Redesigning a minibinder against a glutathione S-transferase

The target is probable glutathione S-transferase 5 from Rhabditomorpha.

Target sequence: MVSYKLTYFNGRGAGEVSRQIFAYAGQQYEDNRVTQEQWPALKETCAAPFGQLPFLEVDGKKLAQSHAIARFLAREFKLNGKTAWEEAQVNSLADQYKDYSSEARPYFYAVMGFGPGDVETLKKDIFLPAFEKFYGFLVNFLKASGSGFLVGDSLTWIDLAIAQHSADLIAKGGDFSKFPELKAHAEKIQAIPQIKKWIETRPVTPF

Starting minibinder sequence: ESEPEIAARALLGIIKLHGNEEAVLEMFFPSPETREKFREKAKGLKPYSRKENQEKIKKFPTPGDLYKAVKEFLDQ

Predicted starting complex, target first:
Amino acid sequence: MVSYKLTYFNGRGAGEVSRQIFAYAGQQYEDNRVTQEQWPALKETCAAPFGQLPFLEVDGKKLAQSHAIARFLAREFKLNGKTAWEEAQVNSLADQYKDYSSEARPYFYAVMGFGPGDVETLKKDIFLPAFEKFYGFLVNFLKASGSGFLVGDSLTWIDLAIAQHSADLIAKGGDFSKFPELKAHAEKIQAIPQIKKWIETRPVTPF
Amino acid sequence: ESEPEIAARALLGIIKLHGNEEAVLEMFFPSPETREKFREKAKGLKPYSRKENQEKIKKFPTPGDLYKAVKEFLDQ
Repeated sequence: MVSYKLTYFNGRGAGEVSRQIFAYAGQQYEDNRVTQEQWPALKETCAAPFGQLPFLEVDGKKLAQSHAIARFLAREFKLNGKTAWEEAQVNSLADQYKDYSSEARPYFYAVMGFGPGDVETLKKDIFLPAFEKFYGFLVNFLKASGSGFLVGDSLTWIDLAIAQHSADLIAKGGDFSKFPELKAHAEKIQAIPQIKKWIETRPVTPF
Repeated sequence: ESEPEIAARALLGIIKLHGNEEAVLEMFFPSPETREKFREKAKGLKPYSRKENQEKIKKFPTPGDLYKAVKEFLDQ
């Protein structure tokens, strides 16, 4: 029996997609949530391979980077596409999602209260251009698949990641009037019984 | 204002922004006793407004820096 332990902060963020992969698979794991009090000591011991969270332990062996962790788990639990081509498209979307996230990061940090800058200015100048560009690409992927999933005709881990992000934006009053397809996508993905159960039972966190 | 007091007021501002005191405090402090100590020691402090908090948070480049200053506030 393989032992899994995921270490991340007490929040959804970059840890949540891996938690949802475990939930979908029905795989038991340790959801190790660290606080800001605990993190400096953990970081100082070099427990985290890149000095950042998340990292995953698989029978004690460590893997870092949220998307690398997600890809590793998705291969194990068949959430990485049905063909090599579908897997490549999932990876392509994941890389583009990282680009979008990097562009929008000052806004997300300011919204959480941990970053400087005027939230409305950052929304207008940073977030909305990045969001509309990325979500425009996502619409094209949904049209191309025709299945309600981003890639092919089955659930992949990038559906889980993007659906949770869309749901977070909507919960904070995000305007999805230009992207009703992505609102519908988030609703479809988060209605999957194992995902819905996880969302209903997970710790309540502000982000 | 001292830096520990600025940090405490900034944390109160983050709590106000999210409207969930316990969830925000749980991000920082695993112990219920420490979270209650913060509530007691921060009694009478006002959270910064959203705009003020955006400026004050510059003193704490990471949540860990904010945590350190709040810990100093608690230890006074």

Nothing here is measured in an assay: all structures and effects on binding are a model's predictions.

What happens when the starting binder, our first baseline, receives the replacements H18N+N53L?

Result: The modelled interaction gets stronger. In helix 1, Asn18 keeps the histidine's hydrogen bond to the backbone of target Met112, while in helix 4, Leu53 rests against target Gly113, which the asparagine only grazed. Binder Arg50 also gains hydrogen bonds to the backbone of target Ala110 and Val111. Either replacement could be responsible, and both enter the baseline.

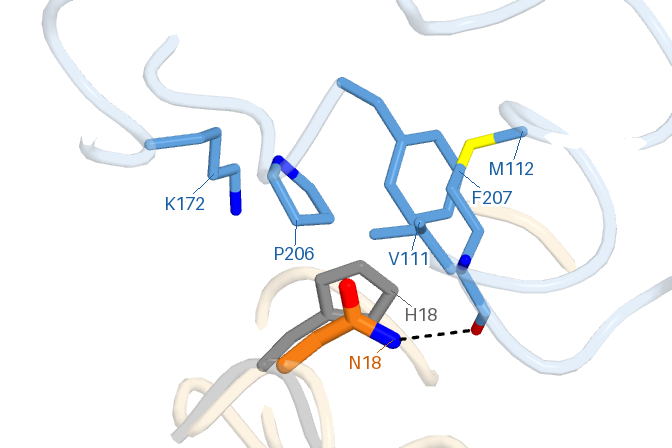
H18N near target Met112, Pro206 and Phe207, with the old side chain gray, the new one orange and target residues blue. These views use one predicted model apiece and draw its polar contacts as dashes; the text follows the consensus of the predictions, so the two can differ.

Does K43S, in a binder loop, make a difference?

Result: Predicted binding is about the same. Neither lysine nor serine holds a lasting contact with the target, which probably explains the indifference. The baseline keeps Lys43.

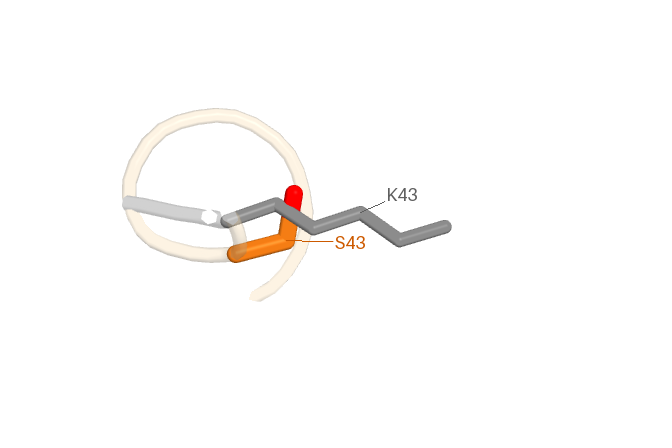
K43S, with no target residue close enough to be drawn.

What about R50L+Q54A, both in helix 4?

Result: This is a far poorer predicted binder, and it is dropped. It cannot be placed reliably on the target, so we can reason only from the baseline, where Gln54 lies against target Gly117 and Asp118. Alanine has less reach, and a leucine side chain cannot donate Arg50's hydrogen bonds; either loss may matter.

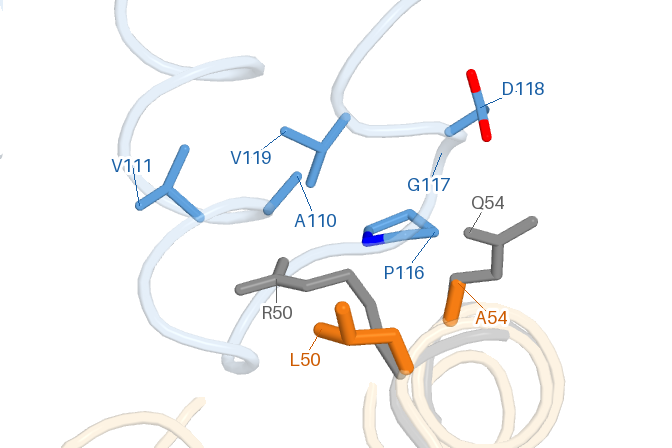
R50L+Q54A laid onto the earlier design's pose, near target Ala110, Val111, Gly117 and Asp118.

How does the binder respond to the loop replacements P30A+Q76R?

Result: The modelled interface improves, and both are carried forward. Pro30 leans on target Thr35, Glu37 and Gln38, whereas Ala30 makes a backbone hydrogen bond to Glu37. Alanine has the backbone NH that proline lacks, and position 76 has no steady target contact before or after. That points to P30A, although this step does not isolate it.

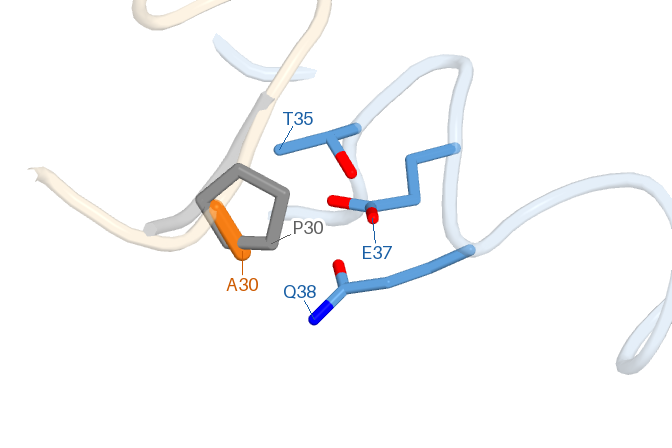
P30A beside target Thr35, Glu37 and Gln38.

What follows from I14M+L17Y in helix 1?

Result: The variant is predicted to bind much more weakly, and the baseline stands. Ile14 normally sits against target Gly113 and Phe114, while Leu17 skims target Val111 and Gly113. Longer or bulkier side chains may crowd this patch, but there is no dependable arrangement of the new complex to confirm it.

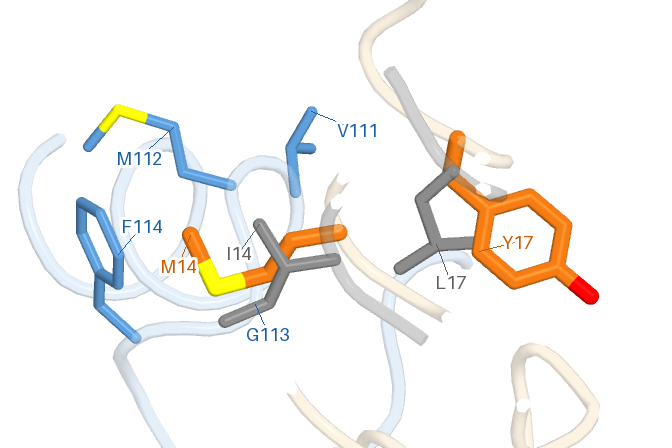
I14M+L17Y with target Val111, Met112, Gly113 and Phe114.

And if the step is L17P+Q54M?

Result: The modelled interaction gets far weaker, so neither is kept. Again the binder's placement is uncertain. Proline could distort helix 1, and methionine removes a polar group beside target Gly117 and Asp118, but their effects cannot be separated.

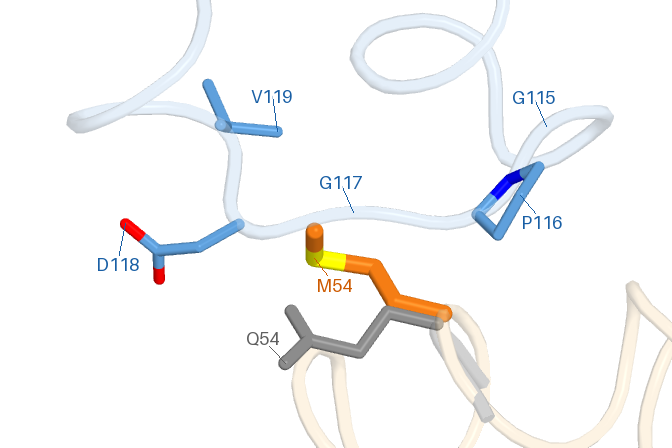
Q54M laid onto the earlier design's pose, near target Pro116, Gly117 and Asp118.

What would you expect from F28L+L53P, in helices 2 and 4?

Result: The modelled interface deteriorates sharply, and the pair is discarded. Leu28 retains the backbone hydrogen bond with target Glu37 but loses the phenylalanine's contact with target Phe114. Pro53 gives up target Gly113, and binder Arg50 loses its hydrogen bonds to the target. Both a missing aromatic contact and a disturbed helix are plausible causes.

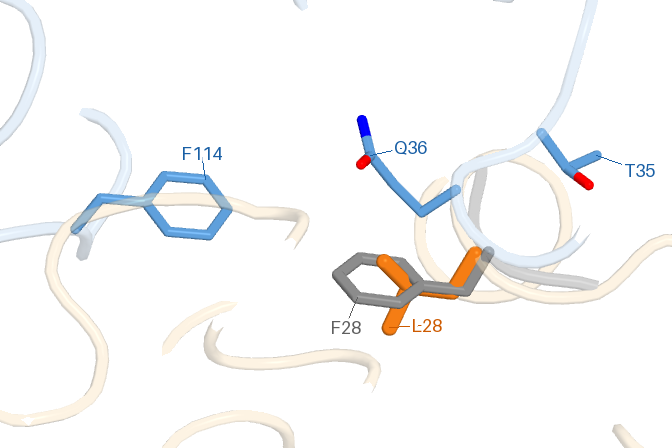
F28L with target Thr35, Gln36 and Phe114.

How does F29N+I57W fare?

Result: It is expected to be a much weaker binder and is set aside. In the baseline, loop residue Phe29 only brushes target Thr35 and Glu37, while Ile57 in helix 4 fits against target Phe114, Gly115 and Pro116. Tryptophan may be too large there, though the variant settles into no trustworthy pose.

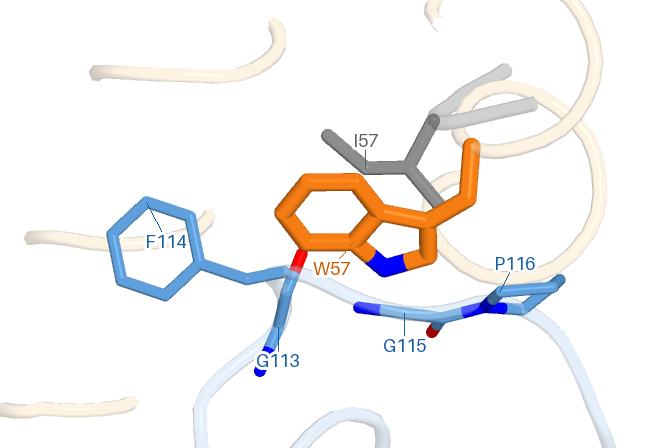
I57W laid onto the earlier design's pose, near target Phe114, Gly115 and Pro116.

Where does N18R+E26D take us?

Result: To a far poorer predicted binder, which is not kept. Arg18 bonds to the backbone of target Val111 instead of Met112 and brings its positive charge close to target Lys172, while binder Arg50 loses its bonds to target Ala110 and Val111. Position 26 in helix 2 stays marginal to the interface, so repulsion and competition from Arg18 seem the likelier explanation.

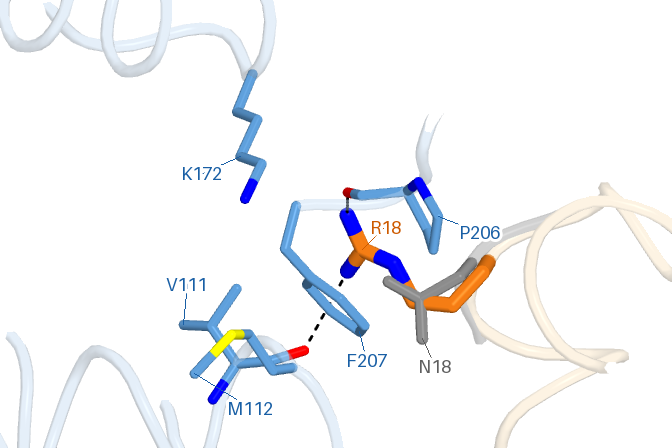
N18R among target Val111, Met112, Lys172 and Phe207.

What does G64T do in helix 5?

Result: The design is predicted to bind more tightly and becomes the baseline. Thr64 preserves glycine's backbone hydrogen bond to target Gln36, adds a side-chain bond to that residue, and touches target Pro40. This replacement stands alone and earns the credit, probably because threonine offers both a hydroxyl for the amide and a methyl for the proline ring.

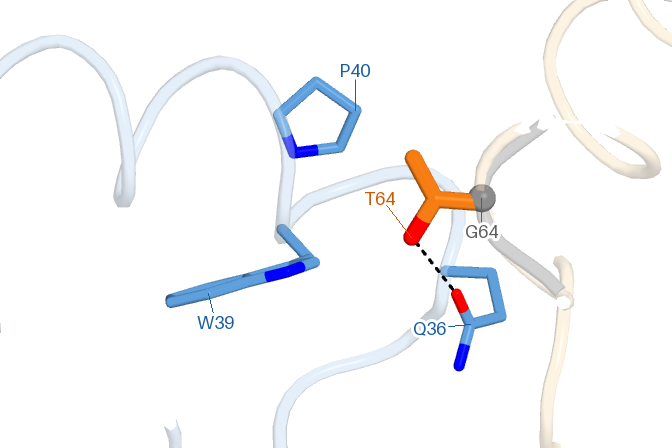
G64T with target Gln36, Trp39 and Pro40.

Back in helix 1, what is the effect of I14R?

Result: The modelled interaction gets much weaker, so Ile14 stays. Arg14 still meets target Gly113 and Phe114 and gains a hydrogen bond to the backbone of Met112. However, binder Asn18 loses its hold on target Met112 and Phe207, and binder Phe28 parts from target Phe114. The new bond apparently displaces a better arrangement.

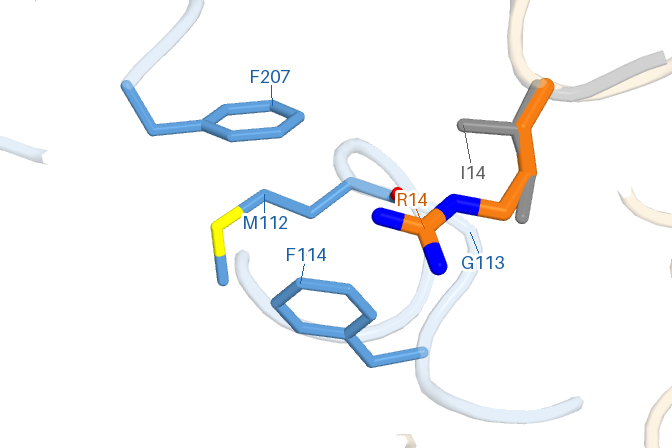
I14R with target Met112, Gly113, Phe114 and Phe207.

How does A23V+T64I compare with the baseline?

Result: It is expected to be a weaker binder and is left behind. In helix 2, position 23 shifts from target Pro206 to Thr205. Ile64 touches target Trp39 instead of Pro40 and makes no hydrogen bond to Gln36. This fits a useful role for threonine's hydroxyl, though Val23 may share the blame.

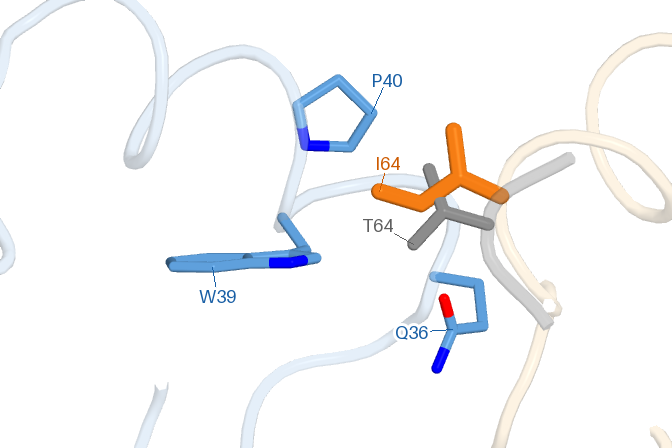
T64I beside target Gln36, Trp39 and Pro40.

What comes of F28Y+A30L?

Result: The modelled interface deteriorates, and the baseline holds. Both positions keep their backbone bonds to target Glu37, and Leu30 adds contact with target Thr35 and Gln38. Yet target Phe114 loses touch with binder positions 28, 63 and 66. Perhaps tyrosine's hydroxyl suits that nonpolar cluster poorly, or Leu30 shifts the fit.

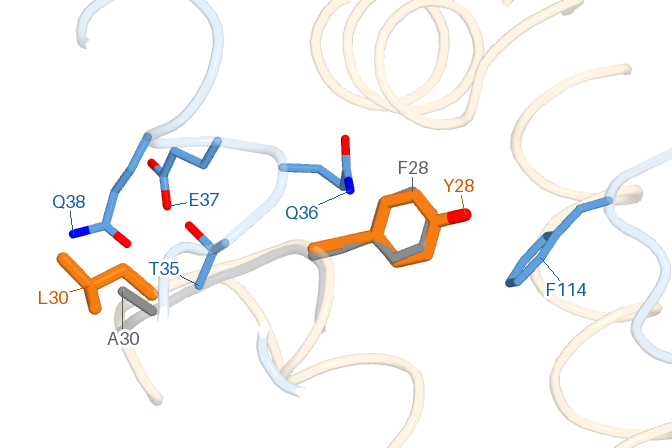
F28Y+A30L with target Thr35, Glu37, Gln38 and Phe114.

What is your guess for L17H+I57L?

Result: The variant is predicted to bind far more weakly and is not adopted. His17 makes no lasting target contact, and Leu57 trades target Pro116 for Gly113. Binder Arg50 loses its bond to target Ala110 and binder Leu66 leaves target Phe114, although binder Gln54 gains a bond to the backbone of target Gly117. These modest shifts do not fully explain so large a drop.

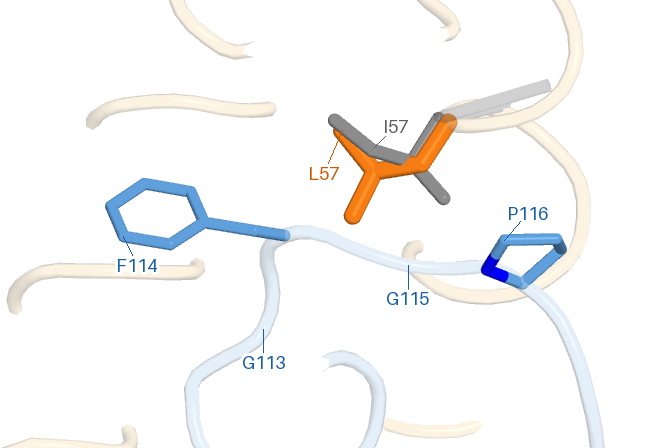
I57L with target Gly113, Phe114, Gly115 and Pro116.

What happens with F28W on its own?

Result: The modelled interaction is essentially as strong as before, and Phe28 stays. Unlike leucine and tyrosine in the earlier pairs, tryptophan maintains contact with target Phe114. Gains elsewhere, such as binder Met27 meeting target Asn10, may offset contacts lost by binder Ala23 and Pro63.

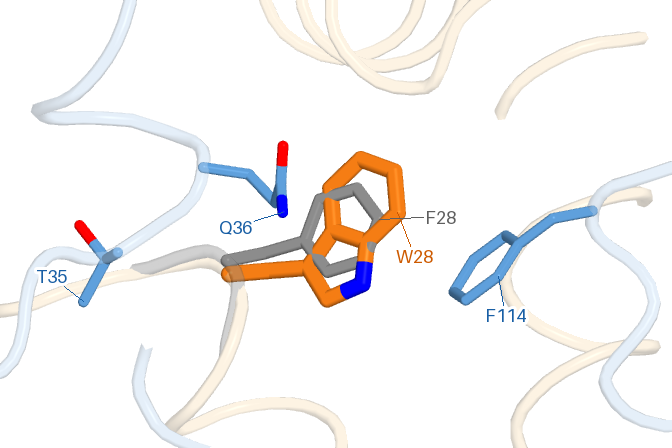
F28W beside target Thr35, Gln36 and Phe114.

Does Q54S+K68L change the picture?

Result: Predicted binding holds about level, so the baseline is retained. Ser54 exchanges glutamine's contact with target Gly117 and Asp118 for a hydrogen bond to the Gly117 backbone. In helix 5, Leu68 only grazes target Pro40, against which the lysine rested. These changes may be minor or may cancel.

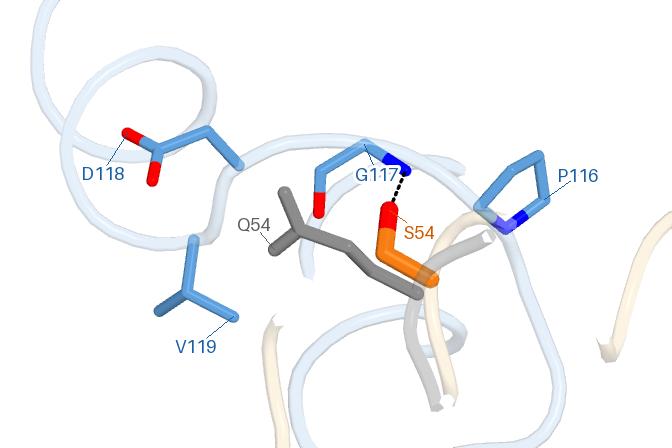
Q54S with target Pro116, Gly117, Asp118 and Val119.

The best design overall carries H18N+P30A+N53L+G64T+Q76R. It is a far better predicted binder than the start, with a confidently modelled interface.

Final sequence: ESEPEIAARALLGIIKLNGNEEAVLEMFFASPETREKFREKAKGLKPYSRKELQEKIKKFPTPTDLYKAVKEFLDR

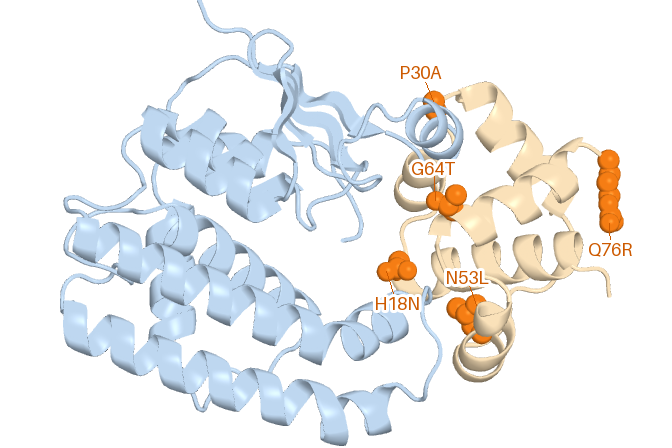
The whole final complex, with the target pale blue, the binder pale orange and side chains that differ from the start as orange spheres.

So what does this target want from a binder? The predictions favor nonpolar side chains around target Gly113 and Phe114, supplied by binder Ile14, Phe28, Leu53, Ile57, Pro63 and Leu66, with tryptophan tolerated at 28. Beside that cluster, they favor hydrogen bonds to the target's backbone, from a compact Asn18 to target Met112 and from a long Arg50 to target Ala110 and Val111. Binder Ala23, Val24 and Met27 cover target Pro206. Target Gln36 and Glu37 are held by backbone bonds from binder positions 27, 28 and 30, and by a small hydroxyl-bearing residue, Thr64.

The predictions disfavor arginine at binder position 14. With less certainty, because the replacements come in pairs, they also argue against proline at helical positions 17 and 53, positive charge near target Lys172, reshaping Ile57, nonpolar residues at 50 or 64, and changes at 28 that let go of target Phe114.